Side-chain replacements in a minibinder against a Lachnospiraceae N-acetyltransferase

The surface covered by the binder comprised two helical stretches and neighbouring loops of UDP-4-amino-4,6-dideoxy-N-acetyl-beta-L-altrosamine N-acetyltransferase from Lachnospiraceae. All structures and binding effects described here were computed, not measured.

Target sequence: MEFTVRNVVESDLEKIMNWRMSPEVTTYMNTNPKLTMEKQRKWFESLNNQDIAKYFWIIEVGGKPAGVLFLENIDFKKKNTSWAYYIGEKSLRSMELAISLELSIYEYVFERMEFEEIHSEVFSVNAGVVKLHQLCGCRIEKIVKEKVHKEGKKYDVTYLTLTKKEWEEKKGKYKYQKIDFG

Starting binder, 71 residues: LSEDVEFLIEMIEELIGEAEDQGADPEDIARARKRLEEIRRKAESGDLDEEETMDKLMRLLFKVFELLNNQ

Predicted starting complex, target first:
């Protein structure tokens, strides 16, 4: 099964909108937005105006669009960034995909962009994903209690970090399908 | 056992528990637990070296994750 990515284009916006509002995605995200195509177009225009659209990708599994991976909070002076992804097509989720995406985005950020740190955040109750980030080399940086409040619930958030030095020491530990982010 | 092996065993145990809590088939849960104990025992006895142990644990991890994804 082939894992690939391609940059987001305008024709993807409706699919991204539908994924981002679906319960399969929103359960683990900070917000449950009410989106429209007008909002999607404005969002995409803002990415182009900031020259960061190239850090948003469609994830494909066997050539089928499955989800979105992106960098956010990009600091080109400090050379730090955060990243996140979601798989809107539940049937295309797998541990192999998750590991391949994570290790490949680390290669991209540390070797192609020559950045120094990458960060992620996860609802602390999602212990499997926290452990997955640790398996891929991350350290827990902090846990912030009740950071996210939505739909009458409060969520603790675990923040994870990986430095270029730590990644260099740990890369090559696992076999995975490398994904070319460009 | 090495730290990497112990970390992976703990991760698998937690994910099996999550799958059980989410209503995965009890026979699949029992099979996953039995497989994990078999791998641990063989690693402790020296029947598996570290590379073989890690490979088998990673395969089990993928299978357990499939149980979670199918709920």
């Amino acid at each position: 099964m082939e894992f690939t990515v391609r940059n987001v284009v305008e024709s993807d916006l409706e699919k991204i909108m539908n994924w981002r509002m679906s319960p399969e995605v929103t359960t683990y995200m900070n917000t449950n937005p009410k989106l429209t195509m007008e909002k999607q177009r404005k969002w995409f225009e803002s990415l182009n105006n900031q020259d960061i659209a190239k850090y948003f990708w469609i994830i494909e599994v066997g050539g089928k669009p499955a989800g979105v991976l992106f960098l956010e909070n990009i600091d080109f002076k400090k050379k730090n960034t955060s990243w996140a992804y979601y798989i809107g097509e539940k049937s295309l989720r797998s541990m192999e995909l998750a590991i391949s995406l994570e290790l490949s985005i680390y290669e991209y950020v540390f070797e192609r962009m020559e950045f120094e740190e990458i960060h992620s955040e996860v609802f602390s109750v999602n212990a499997g994903v926290v452990k997955l980030h640790q398996l891929c080399g991350c350290r827990i940086e902090k846990i912030v209690k009740e950071k996210v409040h939505k739909e009458g619930k409060k969520y603790d958030v675990t923040y994870l970090t990986l430095t270029k030095k730590e990644w260099e020491e740990k890369k090559g530990k696992y076999k995975y399908q490398k994904i070319d982010f460009g | 056992l090495s730290e990497d092996v112990e970390f992976l065993i703990e991760m698998i145990e937690e994910l099996i528990g999550e799958a059980e809590d989410q209503g995965a088939d009890p026979e699949d849960i029992a099979r996953a637990r039995k497989r994990l104990e078999e791998i641990r025992r063989k690693a402790e006895s020296g029947d598996l070296d570290e590379e073989e142990t890690m490979d088998k644990l990673m395969r089990l991890l993928f299978k357990v994750f499939e149980l979670l994804n199918n709920q």

The target's helices contributed Met95, Glu96, Ile99, Gly128, Val129, Lys131, Leu132, Gln134 and Leu135, and its loops Arg93, Ser94 and Lys173 to Lys175. The starting binder, which could not be placed reliably on the target, served as the first lead. All replacements were in the binder.

Trial 1. Glu51 to Lys and Asn69 to Leu, both in helix 3, moved predicted binding downward. Neither the variant nor its parent had a dependable placement, so no contact could explain the decline. The starting design remained the current lead.

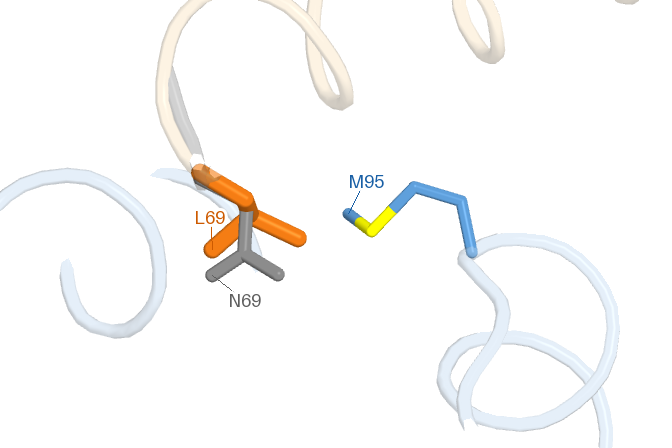
Asn69 to Leu near target Met95, with the old binder overlaid on the new pose; close-ups show old side chains gray, new ones orange and target residues blue. Here and below, any dashes link polar atoms that lie close in one sampled model; a bond that most other predictions lack is treated as absent in the text.

Trial 2. Met58 to Glu, Phe65 to Leu and Gln71 to Met had essentially no expected effect on affinity. The binder still lacked a well-defined position, so the tie said little about these sites. The replacements were not kept.

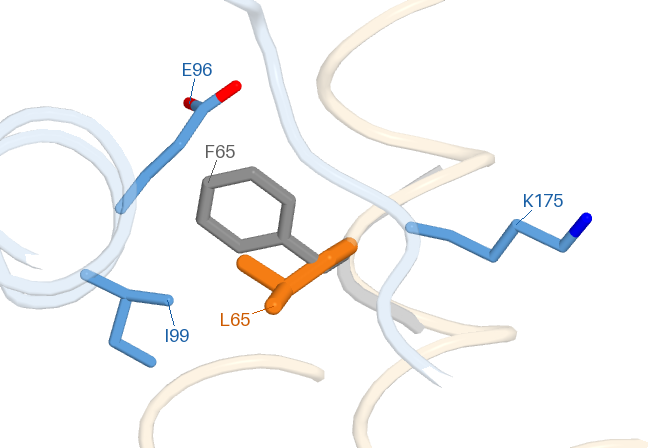
Phe65 to Leu with target Glu96, Ile99 and Lys175, the old binder overlaid on the new pose.

Trial 3. Leu15 to Tyr in helix 1 and Met54 to Leu in helix 3 were expected to strengthen the complex. A defined binding mode emerged: Tyr15 lay against target Met95 and Gly128 and hydrogen-bonded to the Gly128 backbone, while Leu54 rested on target Tyr174. Glycine leaves its backbone accessible, which plausibly suited a ring tipped with a hydroxyl. The two contributions could not be separated, and both were carried forward.

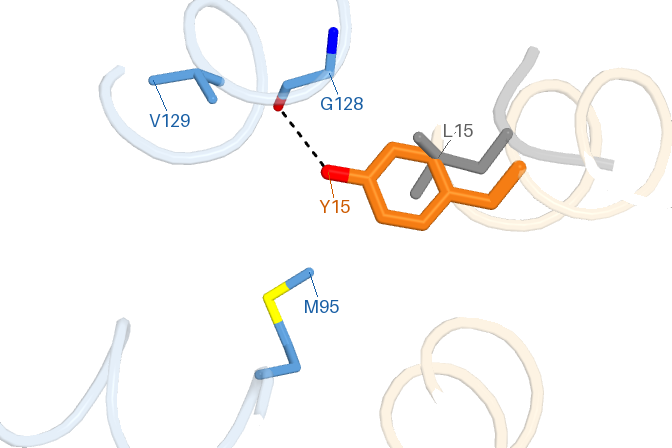
Leu15 to Tyr with target Met95, Gly128 and Val129.

Trial 4. Against the current lead, Phe62 to Tyr, Phe65 to Tyr and Asn69 to Leu gave the variant the advantage in predicted binding. The helix 3 rings kept their target partners, Met95 and Glu96 for position 62 and Ser94 and Met95 for position 65. Their added hydroxyls may have suited this partly polar edge. Position 69 exchanged a hydrogen bond to the target's Lys90 backbone for contact with Arg93, and binder Asp4 lost a salt bridge to target Lys170. All three replacements were retained.

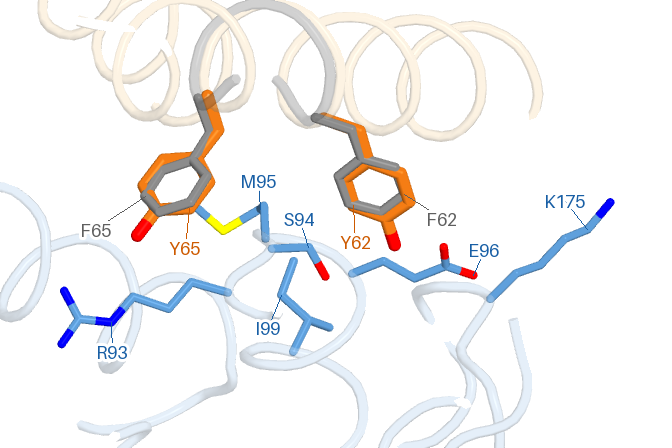
Phe62 to Tyr and Phe65 to Tyr with target Arg93, Ser94, Met95 and Glu96.

Trial 5. Phe7 to Tyr and Asp55 to Pro sent predicted binding sharply downward, and the binder's placement became unreliable. Phe7, in helix 1, had nestled against target Lys131, Gln134 and Leu135, whereas Asp55 had only grazed Lys175. A hydroxyl may have fitted the Phe7 site poorly, or proline, which lacks a backbone amide hydrogen, may have disrupted helix 3. The current lead stood.

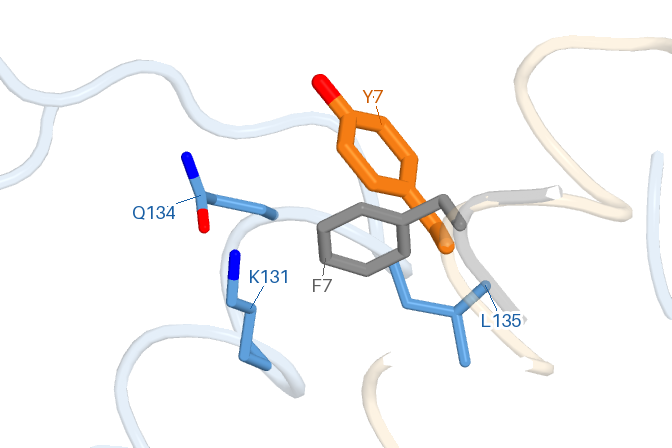
Phe7 to Tyr with target Lys131, Gln134 and Leu135.

Trial 6. The predicted effect of Leu61 to Pro and Tyr65 to Phe on affinity was strongly detrimental. Both original residues had contacted target Met95, with Tyr65 also reaching Ser94, and the variant had no trustworthy placement. Phe65 had been compatible with docking in trial 3, making proline within helix 3 the likelier cause. Both were discarded.

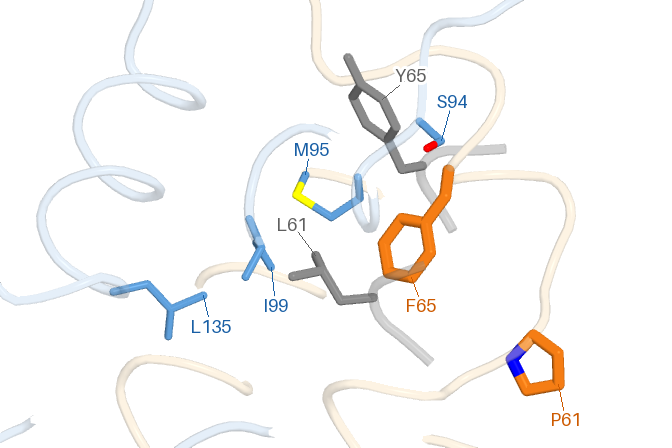
Tyr65 to Phe and Leu61 to Pro with target Ser94, Met95, Ile99 and Leu135, the variant overlaid on the earlier pose.

Trial 7. Phe7 to Tyr, Tyr62 to Val and Leu69 to Tyr were expected to weaken the complex greatly. The model no longer settled on a binding mode. The set altered contacts with the target's Lys131 to Leu135 stretch, Met95, Glu96 and Arg93 at once. Valine is short and a poor helix former, so it probably could not substitute for the ring at 62, though the blame could not be apportioned. None was kept.

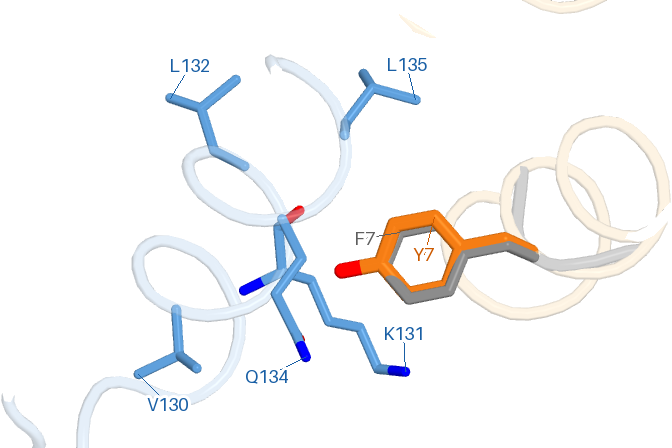
Phe7 to Tyr with target Lys131, Leu132, Gln134 and Leu135, the variant overlaid on the earlier pose.

Trial 8. Met58 to Ala, Tyr65 to Gln and Leu69 to Phe left the current lead with a large advantage in modelled binding. Met58 had spanned target Ile99, Leu135 and Tyr174, Tyr65 had covered Ser94 and Met95, and Leu69 had met Arg93. The variant could not be positioned with confidence, possibly because alanine and glutamine removed too much nonpolar surface. It was set aside.

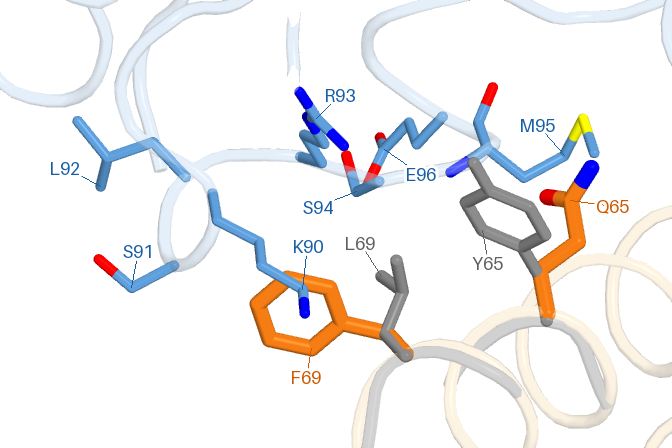
Tyr65 to Gln and Leu69 to Phe with target Lys90 to Glu96, the variant overlaid on the earlier pose.

Trial 9. Glu13 to Ser, Arg41 to Gln and Glu66 to Ala moved predicted binding in neither direction. Positions 13 and 41, in helices 1 and 2, had no persistent target contact before or after, and position 66 lost only a marginal one with target Ser94. This tolerance was consistent with sites outside the core interface. The current lead was unchanged.

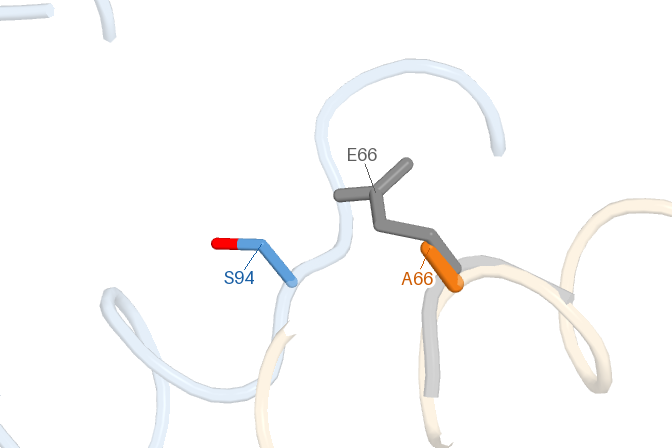
Glu66 to Ala with target Ser94.

Trial 10. Met11 to Tyr and Tyr65 to Ile were highly detrimental to computed affinity, and the binder docked differently. Position 11 left target Lys131, Leu132 and Leu135 for Ile99 and Lys175, hydrogen-bonding to the latter's backbone. Position 65 moved from target Ser94 and Met95 to Leu135. A ring at 11 may have been too bulky for the original arrangement, although losing the ring at 65 could also have contributed. Neither was adopted.

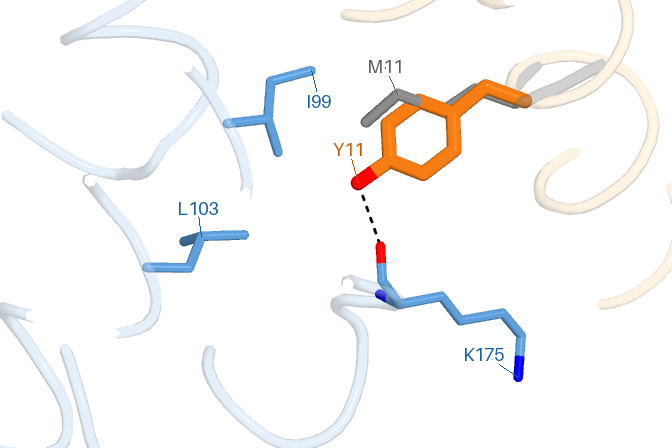
Met11 to Tyr with target Ile99, Leu103 and Lys175, the old binder overlaid on the new pose.

Trial 11. Met11 to Val and Glu14 to Asp, both in helix 1, were predicted to strengthen the complex. Val11 kept contact with target Lys131 but gave up Leu132 and Leu135, and Asp14 preserved both the packing and the salt bridge with Lys131. Binder Met58 also lost target Leu135. The contacts alone did not explain the gain, although shorter side chains may have let the helix sit more comfortably. The variant became the current lead.

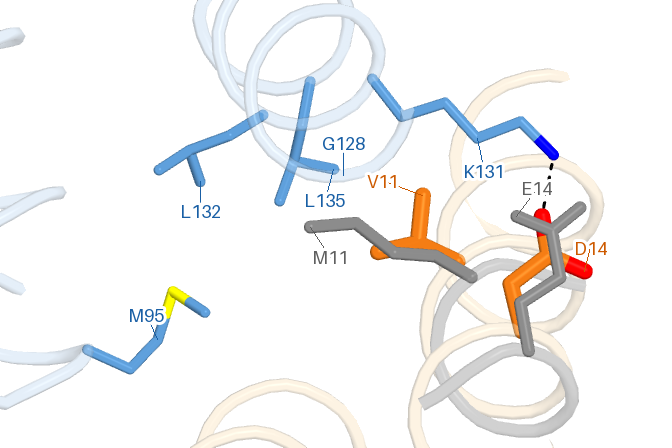
Met11 to Val and Glu14 to Asp with target Gly128, Lys131, Leu132 and Leu135.

Trial 12. With Phe7 to Tyr, Tyr65 to Phe and Leu69 to Asp, the variant fell far behind the current lead in predicted binding. The binder shifted, taking position 7 from the target's Lys131, Gln134 and Leu135 to Met95 and Glu96. Phe65 moved from Ser94 and Met95 to target Leu135, Lys173 and Tyr174, while Asp69 left Arg93 for a salt bridge with Lys173. Tyr7 had now accompanied three large losses, suggesting a poor fit for its hydroxyl, though it was never tested alone. The set was dropped.

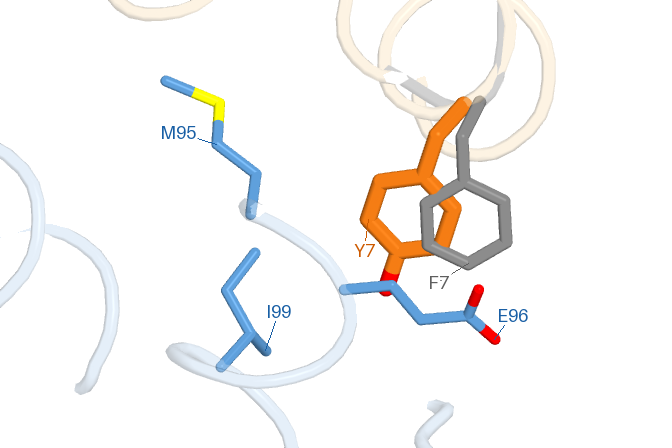
Phe7 to Tyr with target Met95, Glu96 and Ile99, the old binder overlaid on the new pose.

Trial 13. Glu18 to Met, Gln22 to Ala and Met58 to Leu shifted predicted binding upward. In helix 1, Met18 gained a slight contact with target Gly128, and position 22 stayed clear of the target. Leu58 met target Ile99 and Tyr174, as methionine had. Leucine's lower flexibility or alanine's helix preference may have helped, but the contacts offered no clear explanation. All three were carried forward.

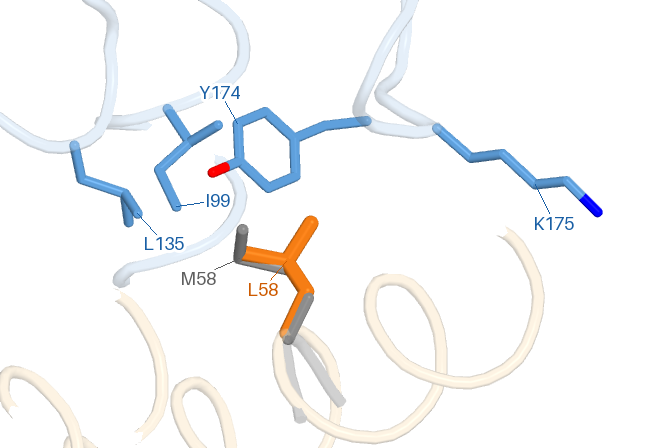
Met58 to Leu with target Ile99, Leu135, Tyr174 and Lys175.

Trial 14. The expected effect of Phe7 to Met, Tyr65 to Trp and Leu69 to Phe on affinity was severely detrimental. Met7 retained target Gln134 and Leu135 but lost Lys131. Trp65 added target Arg93 to Ser94 and Met95, while position 69 lost its light contact with Arg93. Elsewhere, binder Tyr15 lost its packing and hydrogen bond with target Gly128, and Asp4 its packing with Lys173. New salt bridges from binder Asp4 and Glu50 to target Lys170 and Lys173, and a Leu54 contact with Lys173, apparently did not compensate. The current lead was retained.

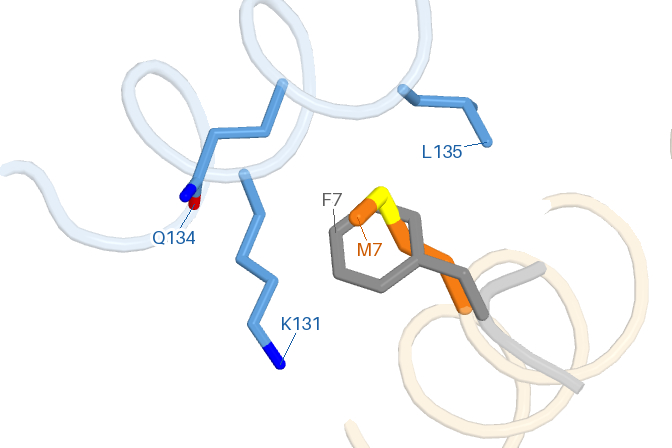
Phe7 to Met with target Lys131, Gln134 and Leu135.

Trial 15. Glu51 to Gln, Leu54 to Ile and Leu69 to Lys were expected to leave the complex about as stable as before. Position 51 traded a glancing contact with target Lys175 for one with Lys173, and Ile54 preserved the contact with Tyr174. Lys69 lay along target Arg93 and hydrogen-bonded to the Ser91 and Arg93 backbones, without evident net benefit, perhaps because such peripheral bonds compete with water. The variant was not adopted.

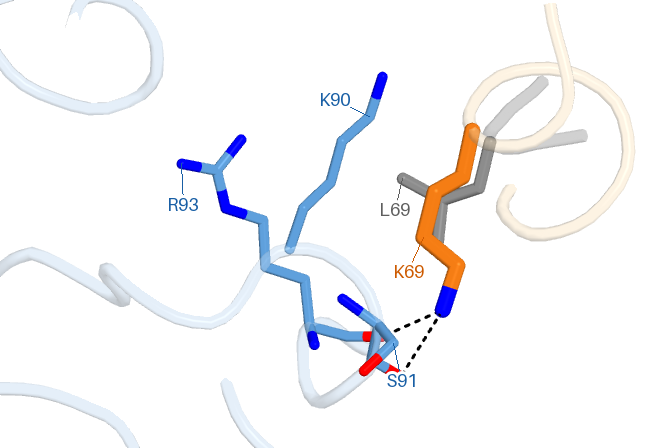
Leu69 to Lys with target Lys90, Ser91 and Arg93.

The best design was that of trial 13, which combined the replacements from trials 3, 4, 11 and 13. Its predicted binding was far better than that of the start, and its interface was modelled with confidence.

Final binder: LSEDVEFLIEVIEDYIGMAEDAGADPEDIARARKRLEEIRRKAESGDLDEEETLDKLLRLLYKVYELLLNQ

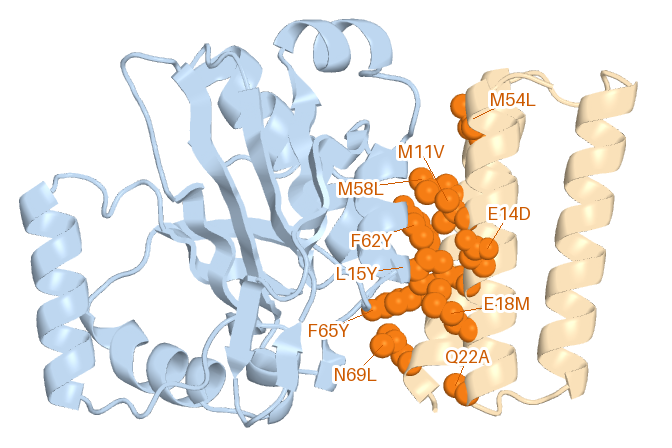
The final complex, with the target pale blue, the binder pale orange and side chains differing from the start as orange spheres.

On helix 1, the predictions favored Phe7 against target Lys131, Gln134 and Leu135, Leu8 on Leu135, a compact Val11, and Tyr15 on Met95 with a hydrogen bond to the Gly128 backbone. Acidic binder residues paired with target lysines: Glu10 and Asp14 with Lys131, and Asp4 with Lys173. On helix 3, they favored aliphatic side chains at 54, 58 and 61 against target Tyr174, Ile99 and Met95, and tyrosines at 62 and 65 over Ser94, Met95 and Glu96. Position 69 accepted leucine or lysine. They disfavored proline in helix 3, a ring at 11, aromatic or acidic residues at 69, trimming 58 or 62, and replacing Phe7 or Tyr65, although each of these was tested only alongside other replacements.